# Substitutions in a minibinder against an AAA+ ATPase domain-containing protein

The binder covers a mixed surface of helices and loops on an AAA+ ATPase domain-containing protein from Liliopsida. Part of this site is charged and polar, and part carries aromatic and aliphatic side chains.

Target sequence: MADEQLAPPVVVAMKGHPGSGKSTAARAIAAALRCPLLDKDDVRDCTLALETVAASGALNELSYAVLWRVAERQVQLGLSVVIDSPLSHRAHLDALTRLPGAVVVIVECHPGDKEEWRRRLEKRGAAVANGGGGDGWHKPKTWADLQRLVEGYQGCTDYEIGDVPRIVVDTTDPTVDAEAIAAKVVGFIRSHLACGQ

Starting binder, 79 residues: SEDEEIYEAFKEAVKKFKEKYKDEFDEFEENKAKFRDAYYDFMEKELSKDDYFPASDIDDFFDYLDDDAIYDFFLDILD

Predicted structure:
């Protein structure tokens, strides 16, 4: 039990869209590491009472700031931590890599054919501009359709990560369960730490 | 379906935003960050009146998209 703790502590930074299975993977990884899970949405929910007096974007940014601060405390105590947030901006990654004494590892949840979703969005945008009538994806008819278009977009999330270790997992593959994904991620982390000694 | 009704409520909020800010769209077109800020704040407050739209869903929409994509989706929703 005590021999399973990682040294140095690792910040496991989830990356990916909400529909990518990211939260399911995050919970499984935290369970496998027996470490805290910090969920950005838990913090954001605590700010809802302030919606009447503060801009929604400012409350969202506050929720990230709280997340980084709590993560810092875990690392200072020698604890690894899983951070369930979109990691949608380079500044989010920068906040984590600045934490002293920790190794940051990115777990990128790939939502299946992400490049095909992006190409479909761009194609549908051009077709709409030309007055063409397409099916489904460029004129969503349901909330789920809109969410799928957003999930295919790679906008601000496609930034340079430098030398930060990254593992890509396919969380949309129905033949692979979350425990198998977690085992793969833990193996990657331990292999990386062994090499860095 | 319920999912279609949820999307229709979303579209209605978008139309309300357009009407409320109709005199500002020349400026929004030139400054999409200003559009994003106004739109985000309006949509979160308008949609939070319904249990169908948790704040995290709206946050995700704005977290993943850059300012140009947000504006383009806004125009697409109105069509």
């Amino acid at each position: 039990m005590a021999d399973e703790q990682l040294a140095p502590p690792v910040v496991v930074a989830m990356k990916g869209h909400p529909g990518s299975g990211k939260s399911t993977a995050a919970r499984a990884i935290a369970a496998a590491l027996r470490c805290p899970l910090l969920d950005k949405d838990d913090v954001r929910d605590c700010t809802l009472a302030l919606e009447t007096v503060a801009a929604s974007g400012a409350l969202n940014e506050l929720s990230y700031a709280v997340l980084w601060r709590v993560a810092e405390r875990q690392v200072q105590l020698g604890l690894s931590v899983v951070i369930d947030s979109p990691l949608s901006h380079r500044a989010h990654l920068d906040a984590l890599t600045r934490l002293p004494g920790a190794v940051v590892v990115i777990v990128e949840c790939h939502p299946g054919d992400k490049e095909e979703w992006r190409r479909r969005l761009e194609k549908r945008g051009a077709a709409v501009a030309n007055g063409g009538g397409g099916d489904g994806w460029h004129k969503p008819k349901t909330w789920a359709d809109l969410q799928r278009l957003v999930e295919g977009y790679q906008g601000c999330t496609d930034y340079e990560i430098g030398d930060v270790p990254r593992i890509v997992v396919d969380t949309t593959d129905p033949t692979v369960d979350a425990e198998a994904i977690a085992a793969k991620v833990v193996g990657f982390i331990r292999s990386h730490l062994a090499c860095g000694q | 379906s319920e999912d279609e009704e949820i999307y229709e409520a979303f579209k209605e909020a978008v139309k309300k935003f357009k009407e409320k800010y109709k005199d500002e769209f020349d400026e929004f077109e030139e400054n999409k960050a200003k559009f994003r800020d106004a739109y985000y704040d309006f949509m979160e407050k308008e949609l939070s009146k319904d249990d169908y739209f948790p704040a995290s869903d709206i946050d995700d929409f704005f977290d993943y998209l850059d300012d140009d994509a947000i504006y383009d989706f806004f125009l697409d929703i109105l069509d």

Binder helices 1 and 4 lie against the target stretch that includes W143, L146 and Y153. Helix 2 meets target R44 and S56, while helix 3 spans both regions, from target K40 to V150. Both chains have a D41, an S56 and a Y64, so the chain matters when these come up. All structures and outcomes here are computational predictions, not measurements.

## 1. D79N

With D79N, the modelled interaction gets stronger than that of the starting design. The aspartate at the binder's C terminus has no stable partner, whereas the asparagine hydrogen-bonds through its backbone to target K139. Elsewhere, binder D41 gains a hydrogen bond to target S56, binder S56 to target D41, and binder D57 to target W143. Since the terminal contact uses the main chain, removing the charge may help indirectly, by letting the tail settle. This design becomes the current lead.

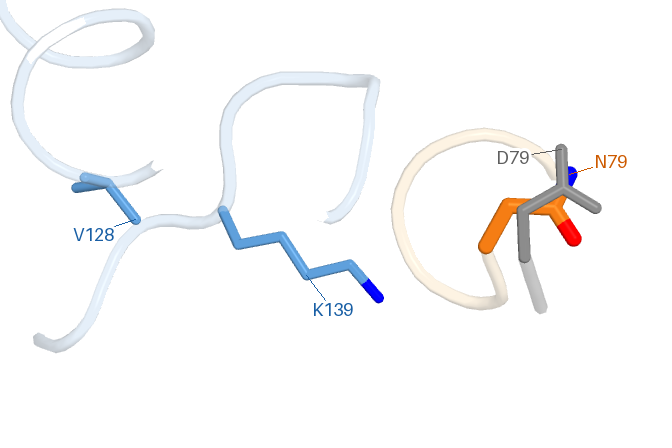
D79N beside target V128 and K139, with the old side chain in gray, the new one in orange and target residues in blue. These views use one predicted model apiece and draw its polar contacts as dashes; a bond that most other predictions lack is treated as absent in the text.

## 2. D57H

D57H leaves the modelled interaction essentially unchanged. The aspartate in helix 3 rests against target W143 and hydrogen-bonds to it and to Q147. Histidine preserves the W143 contacts but loses the Q147 bond, while binder D63 gains a salt bridge to target K40. The Q147 bond therefore seems dispensable, or its loss is offset. The current lead keeps D57.

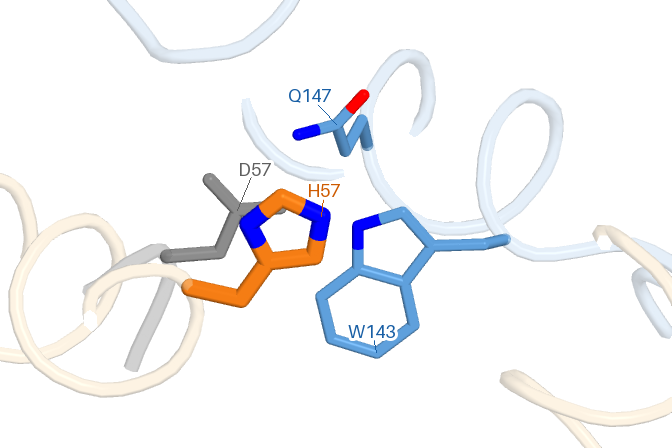
D57H with target W143 and Q147.

## 3. L65F

The L65F design is less likely to bind, by the model, and is set aside. Leucine, in the loop after helix 3, sits against target V150; with phenylalanine, the binder cannot be placed reliably. Both are hydrophobic, so the trouble is probably the size and shape of the ring.

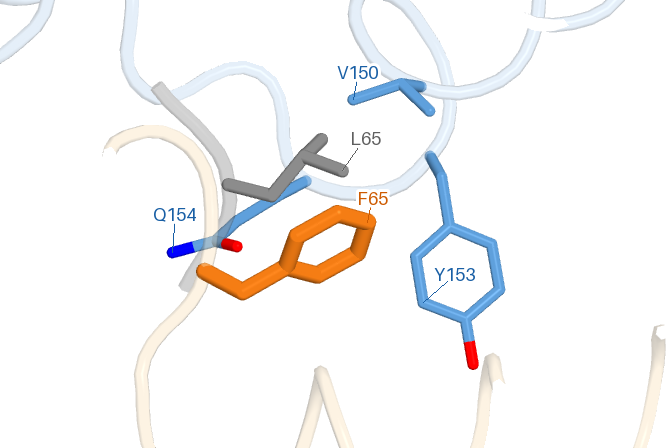
L65F near target V150, Y153 and Q154.

## 4. F53Y

After F53Y, the binder is about as likely to bind, by the model, as the current lead. Either ring, in the loop before helix 3, lies against target W143, so there appears to be room for the hydroxyl. Binder D76 picks up contact with target R124, while binder D3 loses part of its hold on target T142, W143 and A144. F53 stays.

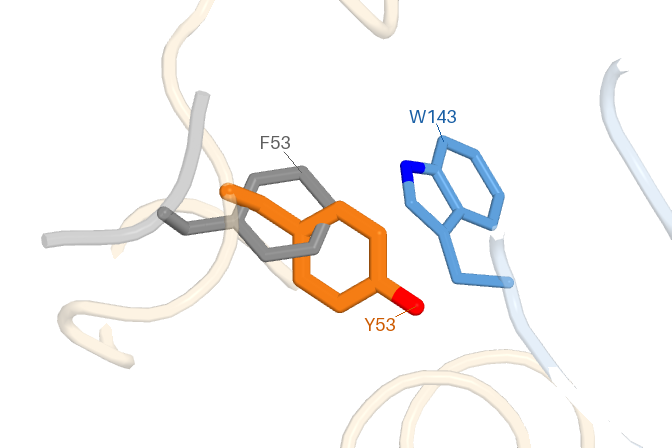
F53Y next to target W143.

## 5. I6A

I6A makes the modelled interaction much weaker and is not kept. The isoleucine projects from helix 1 onto target W143, and the alanine variant has no well-defined binding position. A methyl group is probably too short to cover the indole or support the neighbouring binder side chains that gather around it.

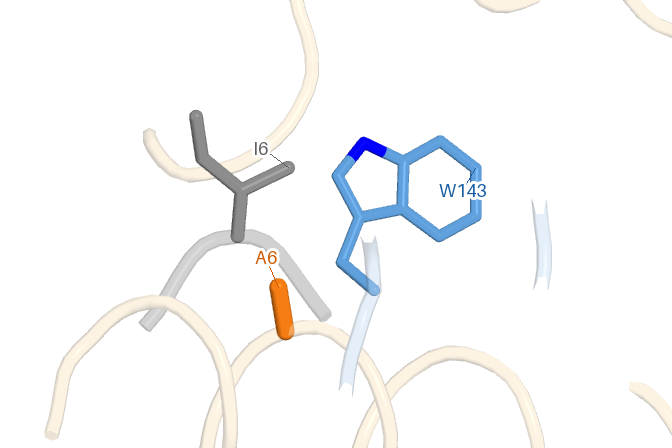
I6A next to target W143.

## 6. D41L

With binder D41L, the design is far less likely to bind, by the model. This helix 2 aspartate hydrogen-bonds to the backbone and side chain of target S56. A leucine side chain can do neither, and the placement of the binder becomes uncertain, which suggests that a polar anchor has been removed. The aspartate is retained.

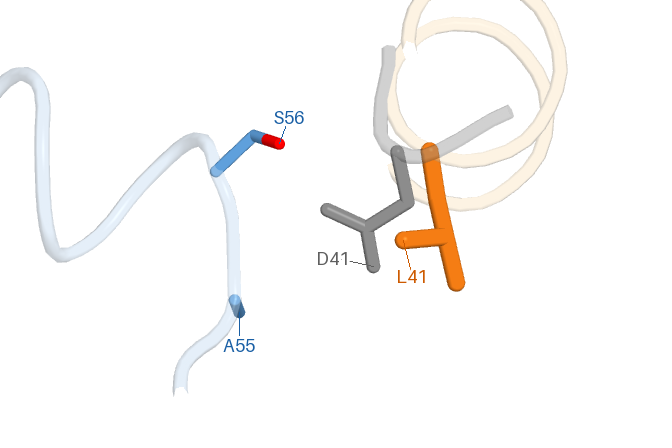
Binder D41L near target A55 and S56.

## 7. I6A+I77L

The modelled interaction gets much weaker with I6A+I77L. In the current lead, I6 rests on target W143, while I77 in helix 4 only grazes target L146. The variant gives no dependable complex to inspect. I6A alone causes a large loss in design 5 and is enough to account for this one; I77L does not rescue it, but its own effect is unknown. Neither is carried forward.

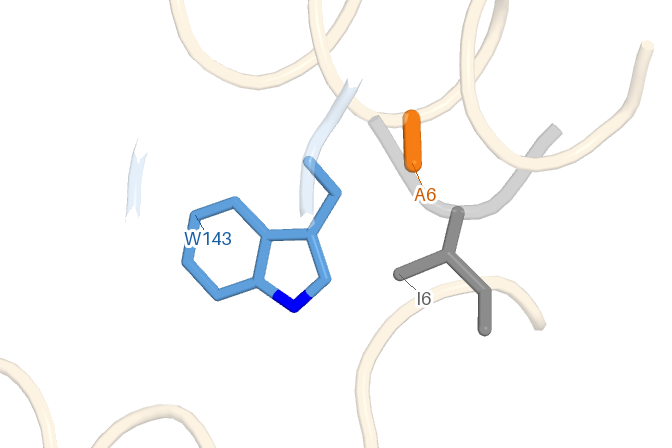
I6A, from the paired substitution, with target W143.

## 8. F61K

F61K yields a design that is much less likely to bind, by the model. The phenylalanine in helix 3 lies against target L146 and V150, and with lysine no clear binding arrangement emerges. The likely cost is losing a broad nonpolar face while bringing a charge to a hydrophobic patch. The current lead keeps F61.

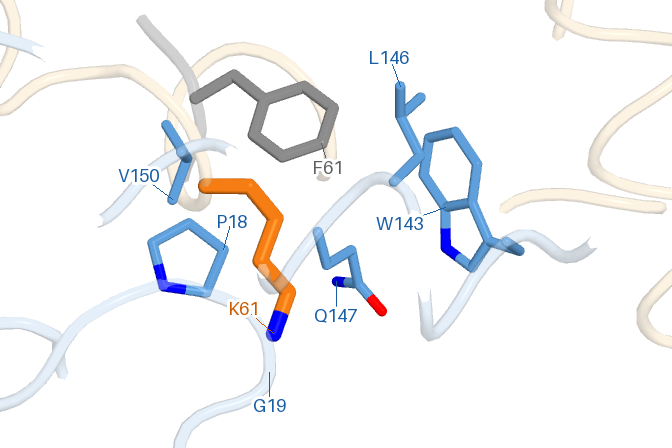
F61K, overlaid on the earlier design's pose, among target P18, W143, L146, Q147 and V150.

## 9. D76L

D76L greatly weakens the modelled interaction and is dropped. The aspartate in helix 4 hydrogen-bonds to target Y153, which a leucine side chain cannot do. The variant's position is too uncertain to read new contacts from, but the result suggests that a polar partner suits this tyrosine better than extra hydrophobic surface at this spot.

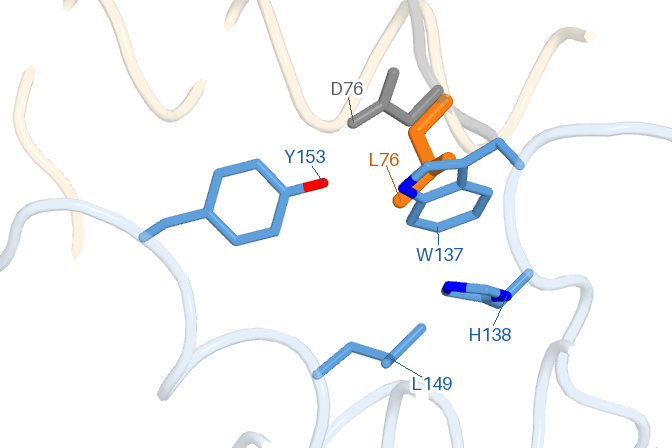
D76L, overlaid on the earlier design's pose, near target W137, H138, L149 and Y153.

## 10. Y7A+A55I

With Y7A+A55I, the modelled interaction gets much stronger. Y7 in helix 1 lies along target P140, K141, T142 and W143 and reaches L146; alanine keeps only T142. In helix 3, A55 hardly reaches target L48, whereas isoleucine packs against it. Binder K11 now hydrogen-bonds to the backbone of target P140 and touches L146, binder D72 meets target Y153, and binder D3 loses its hydrogen bond to target T142.

Isoleucine plausibly fills a hydrophobic gap, and removing the tyrosine may give K11 room to approach. Neither substitution is tested alone, so the credit cannot be divided. Both join D79N in the current lead.

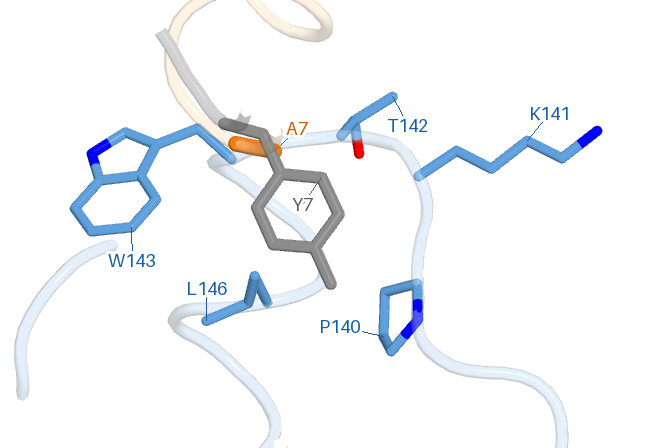
Y7A with target P140, K141, T142, W143 and L146.

## 11. P54R

By the model, P54R makes the binder far less likely to bind. The proline just before helix 3 touches target W143, and the arginine variant finds no settled place on the target. Proline probably supplies both a compact nonpolar surface and a constrained loop, which a long, charged side chain would not reproduce. P54 stays.

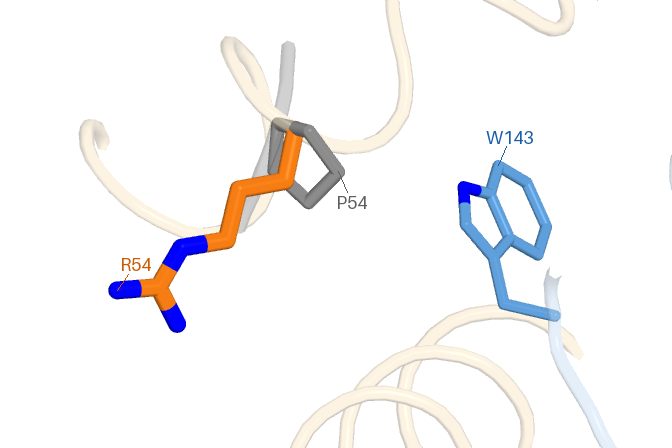
P54R, overlaid on the earlier design's pose, beside target W143.

## 12. A69G

The A69G design is more likely to bind, by the model, and becomes the current lead. Alanine in helix 4 presses on target Y153, while glycine only brushes Y153 and Q154. Nearby, binder D66 gains hydrogen bonds to target Q154, including a backbone-to-backbone link, although binder K11, F73 and I77 lose contact with target L146. Removing the methyl may let the preceding loop draw close enough to make those bonds.

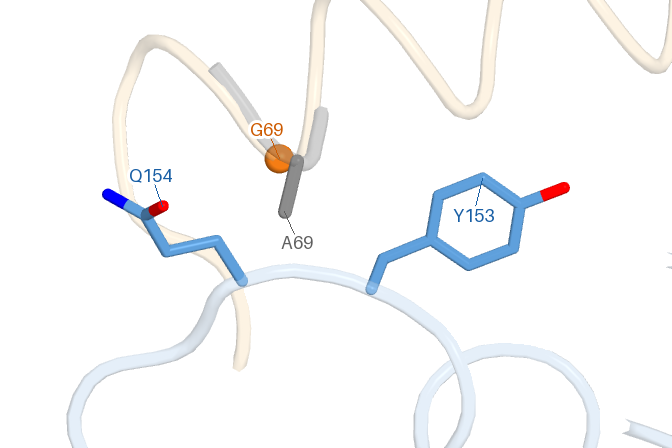
A69G near target Y153 and Q154.

## 13. D41Y+G69S

D41Y+G69S makes the modelled interaction far weaker, and neither substitution is kept. Tyrosine gives up the aspartate's hydrogen bonds to target S56 and only skims E51 and S56. Serine, like glycine, makes marginal contact with target Y153 and Q154. Helix 3 also loses packing against target D41, R44 and Y64, and binder D57 comes near the like charge of target D41. Design 6 makes the loss of binder D41 the natural suspect, though G69S may contribute.

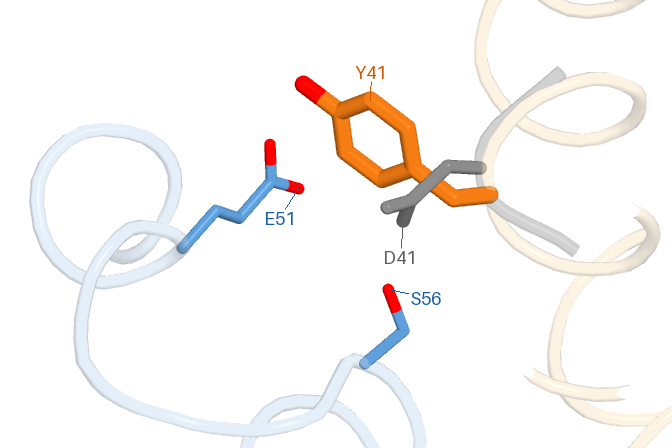
Binder D41Y near target E51 and S56, with the old binder overlaid on the new pose.

## 14. K11Y+Y64H

A binder carrying K11Y+Y64H is much less likely to bind, by the model. Y11 in helix 1 keeps a hydrogen bond to the backbone of target P140 and adds packing on K139 and L146. At the end of helix 3, H64 retains the tyrosine's contacts with target H17, V150, C156 and T157 but loses P18. Binder D76 also exchanges its salt bridge with target R124 for a backbone hydrogen bond. The smaller ring may fill its site less well, but these modest changes do not fully explain so large a loss or show which substitution causes it. Both are discarded.

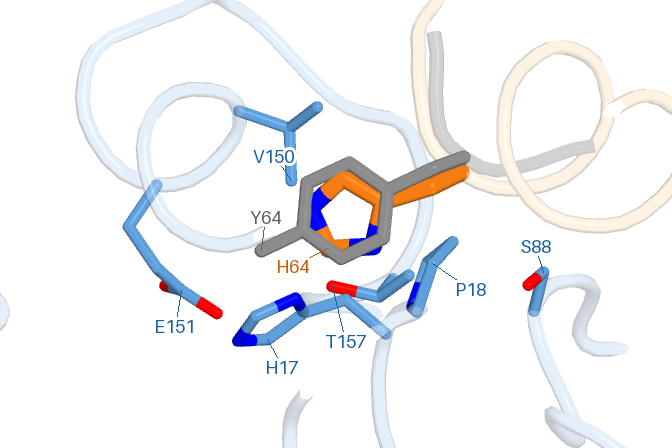
Binder Y64H among target H17, P18, S88, V150, E151 and T157.

## 15. D57W+N79Q

With D57W+N79Q, the modelled interaction gets weaker, so the current lead stands. Tryptophan spreads over target P18, W143, L146, Q147 and V150, keeping a hydrogen bond to Q147 but losing the one to W143. Binder F61 meanwhile loses contact with target W143 and Q147. At the terminus, where N79 by now only grazes the target, Q79 makes a backbone hydrogen bond to target K139. The bulky indole may gain its contacts at the expense of F61, although the glutamine's effect cannot be separated.

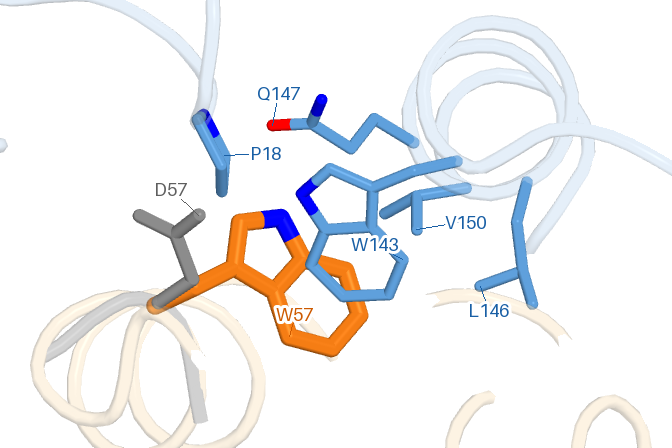
D57W among target P18, W143, L146, Q147 and V150.

## The best design and what the target wants

The best design overall is design 12, which carries Y7A+A55I+A69G+D79N. By the model, it is far more likely to bind than the starting binder.

Final sequence: SEDEEIAEAFKEAVKKFKEKYKDEFDEFEENKAKFRDAYYDFMEKELSKDDYFPISDIDDFFDYLDDDGIYDFFLDILN

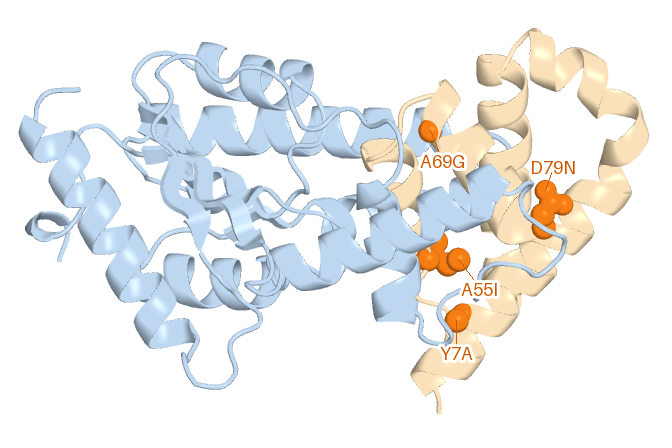
The final complex, with the target in pale blue, the binder in pale orange and the side chains that differ from the start as orange spheres.

The predictions favor a close-fitting nonpolar surface around target W143 and V150, supplied by binder I6, P54, F61 and L65, with either phenylalanine or tyrosine at position 53. They also favor specific polar partners: binder D41 for target S56, and binder D76 for target Y153 and R124. Position 57 accepts aspartate or histidine, each of which hydrogen-bonds to target W143. Binder E44 and D59 form salt bridges to target R44 in both the starting and final complexes, but no substitution tests them.

Small residues have their place too. The model prefers glycine to alanine at 69, and alanine at 7 together with isoleucine at 55, facing target L48. At the terminus it prefers asparagine to aspartate, even though that residue makes little contact in the final complex.

The predictions argue against shortening I6, putting a positive charge at 54 or 61, enlarging L65 to phenylalanine, or replacing binder D41 or D76 with leucine. Tryptophan at 57, tyrosine at 11 and histidine at 64 also deserve caution, though each appears only alongside another substitution. On this surface, the model seems to reward a side chain that fits and leaves room for its neighbours more than one that simply touches more of the target.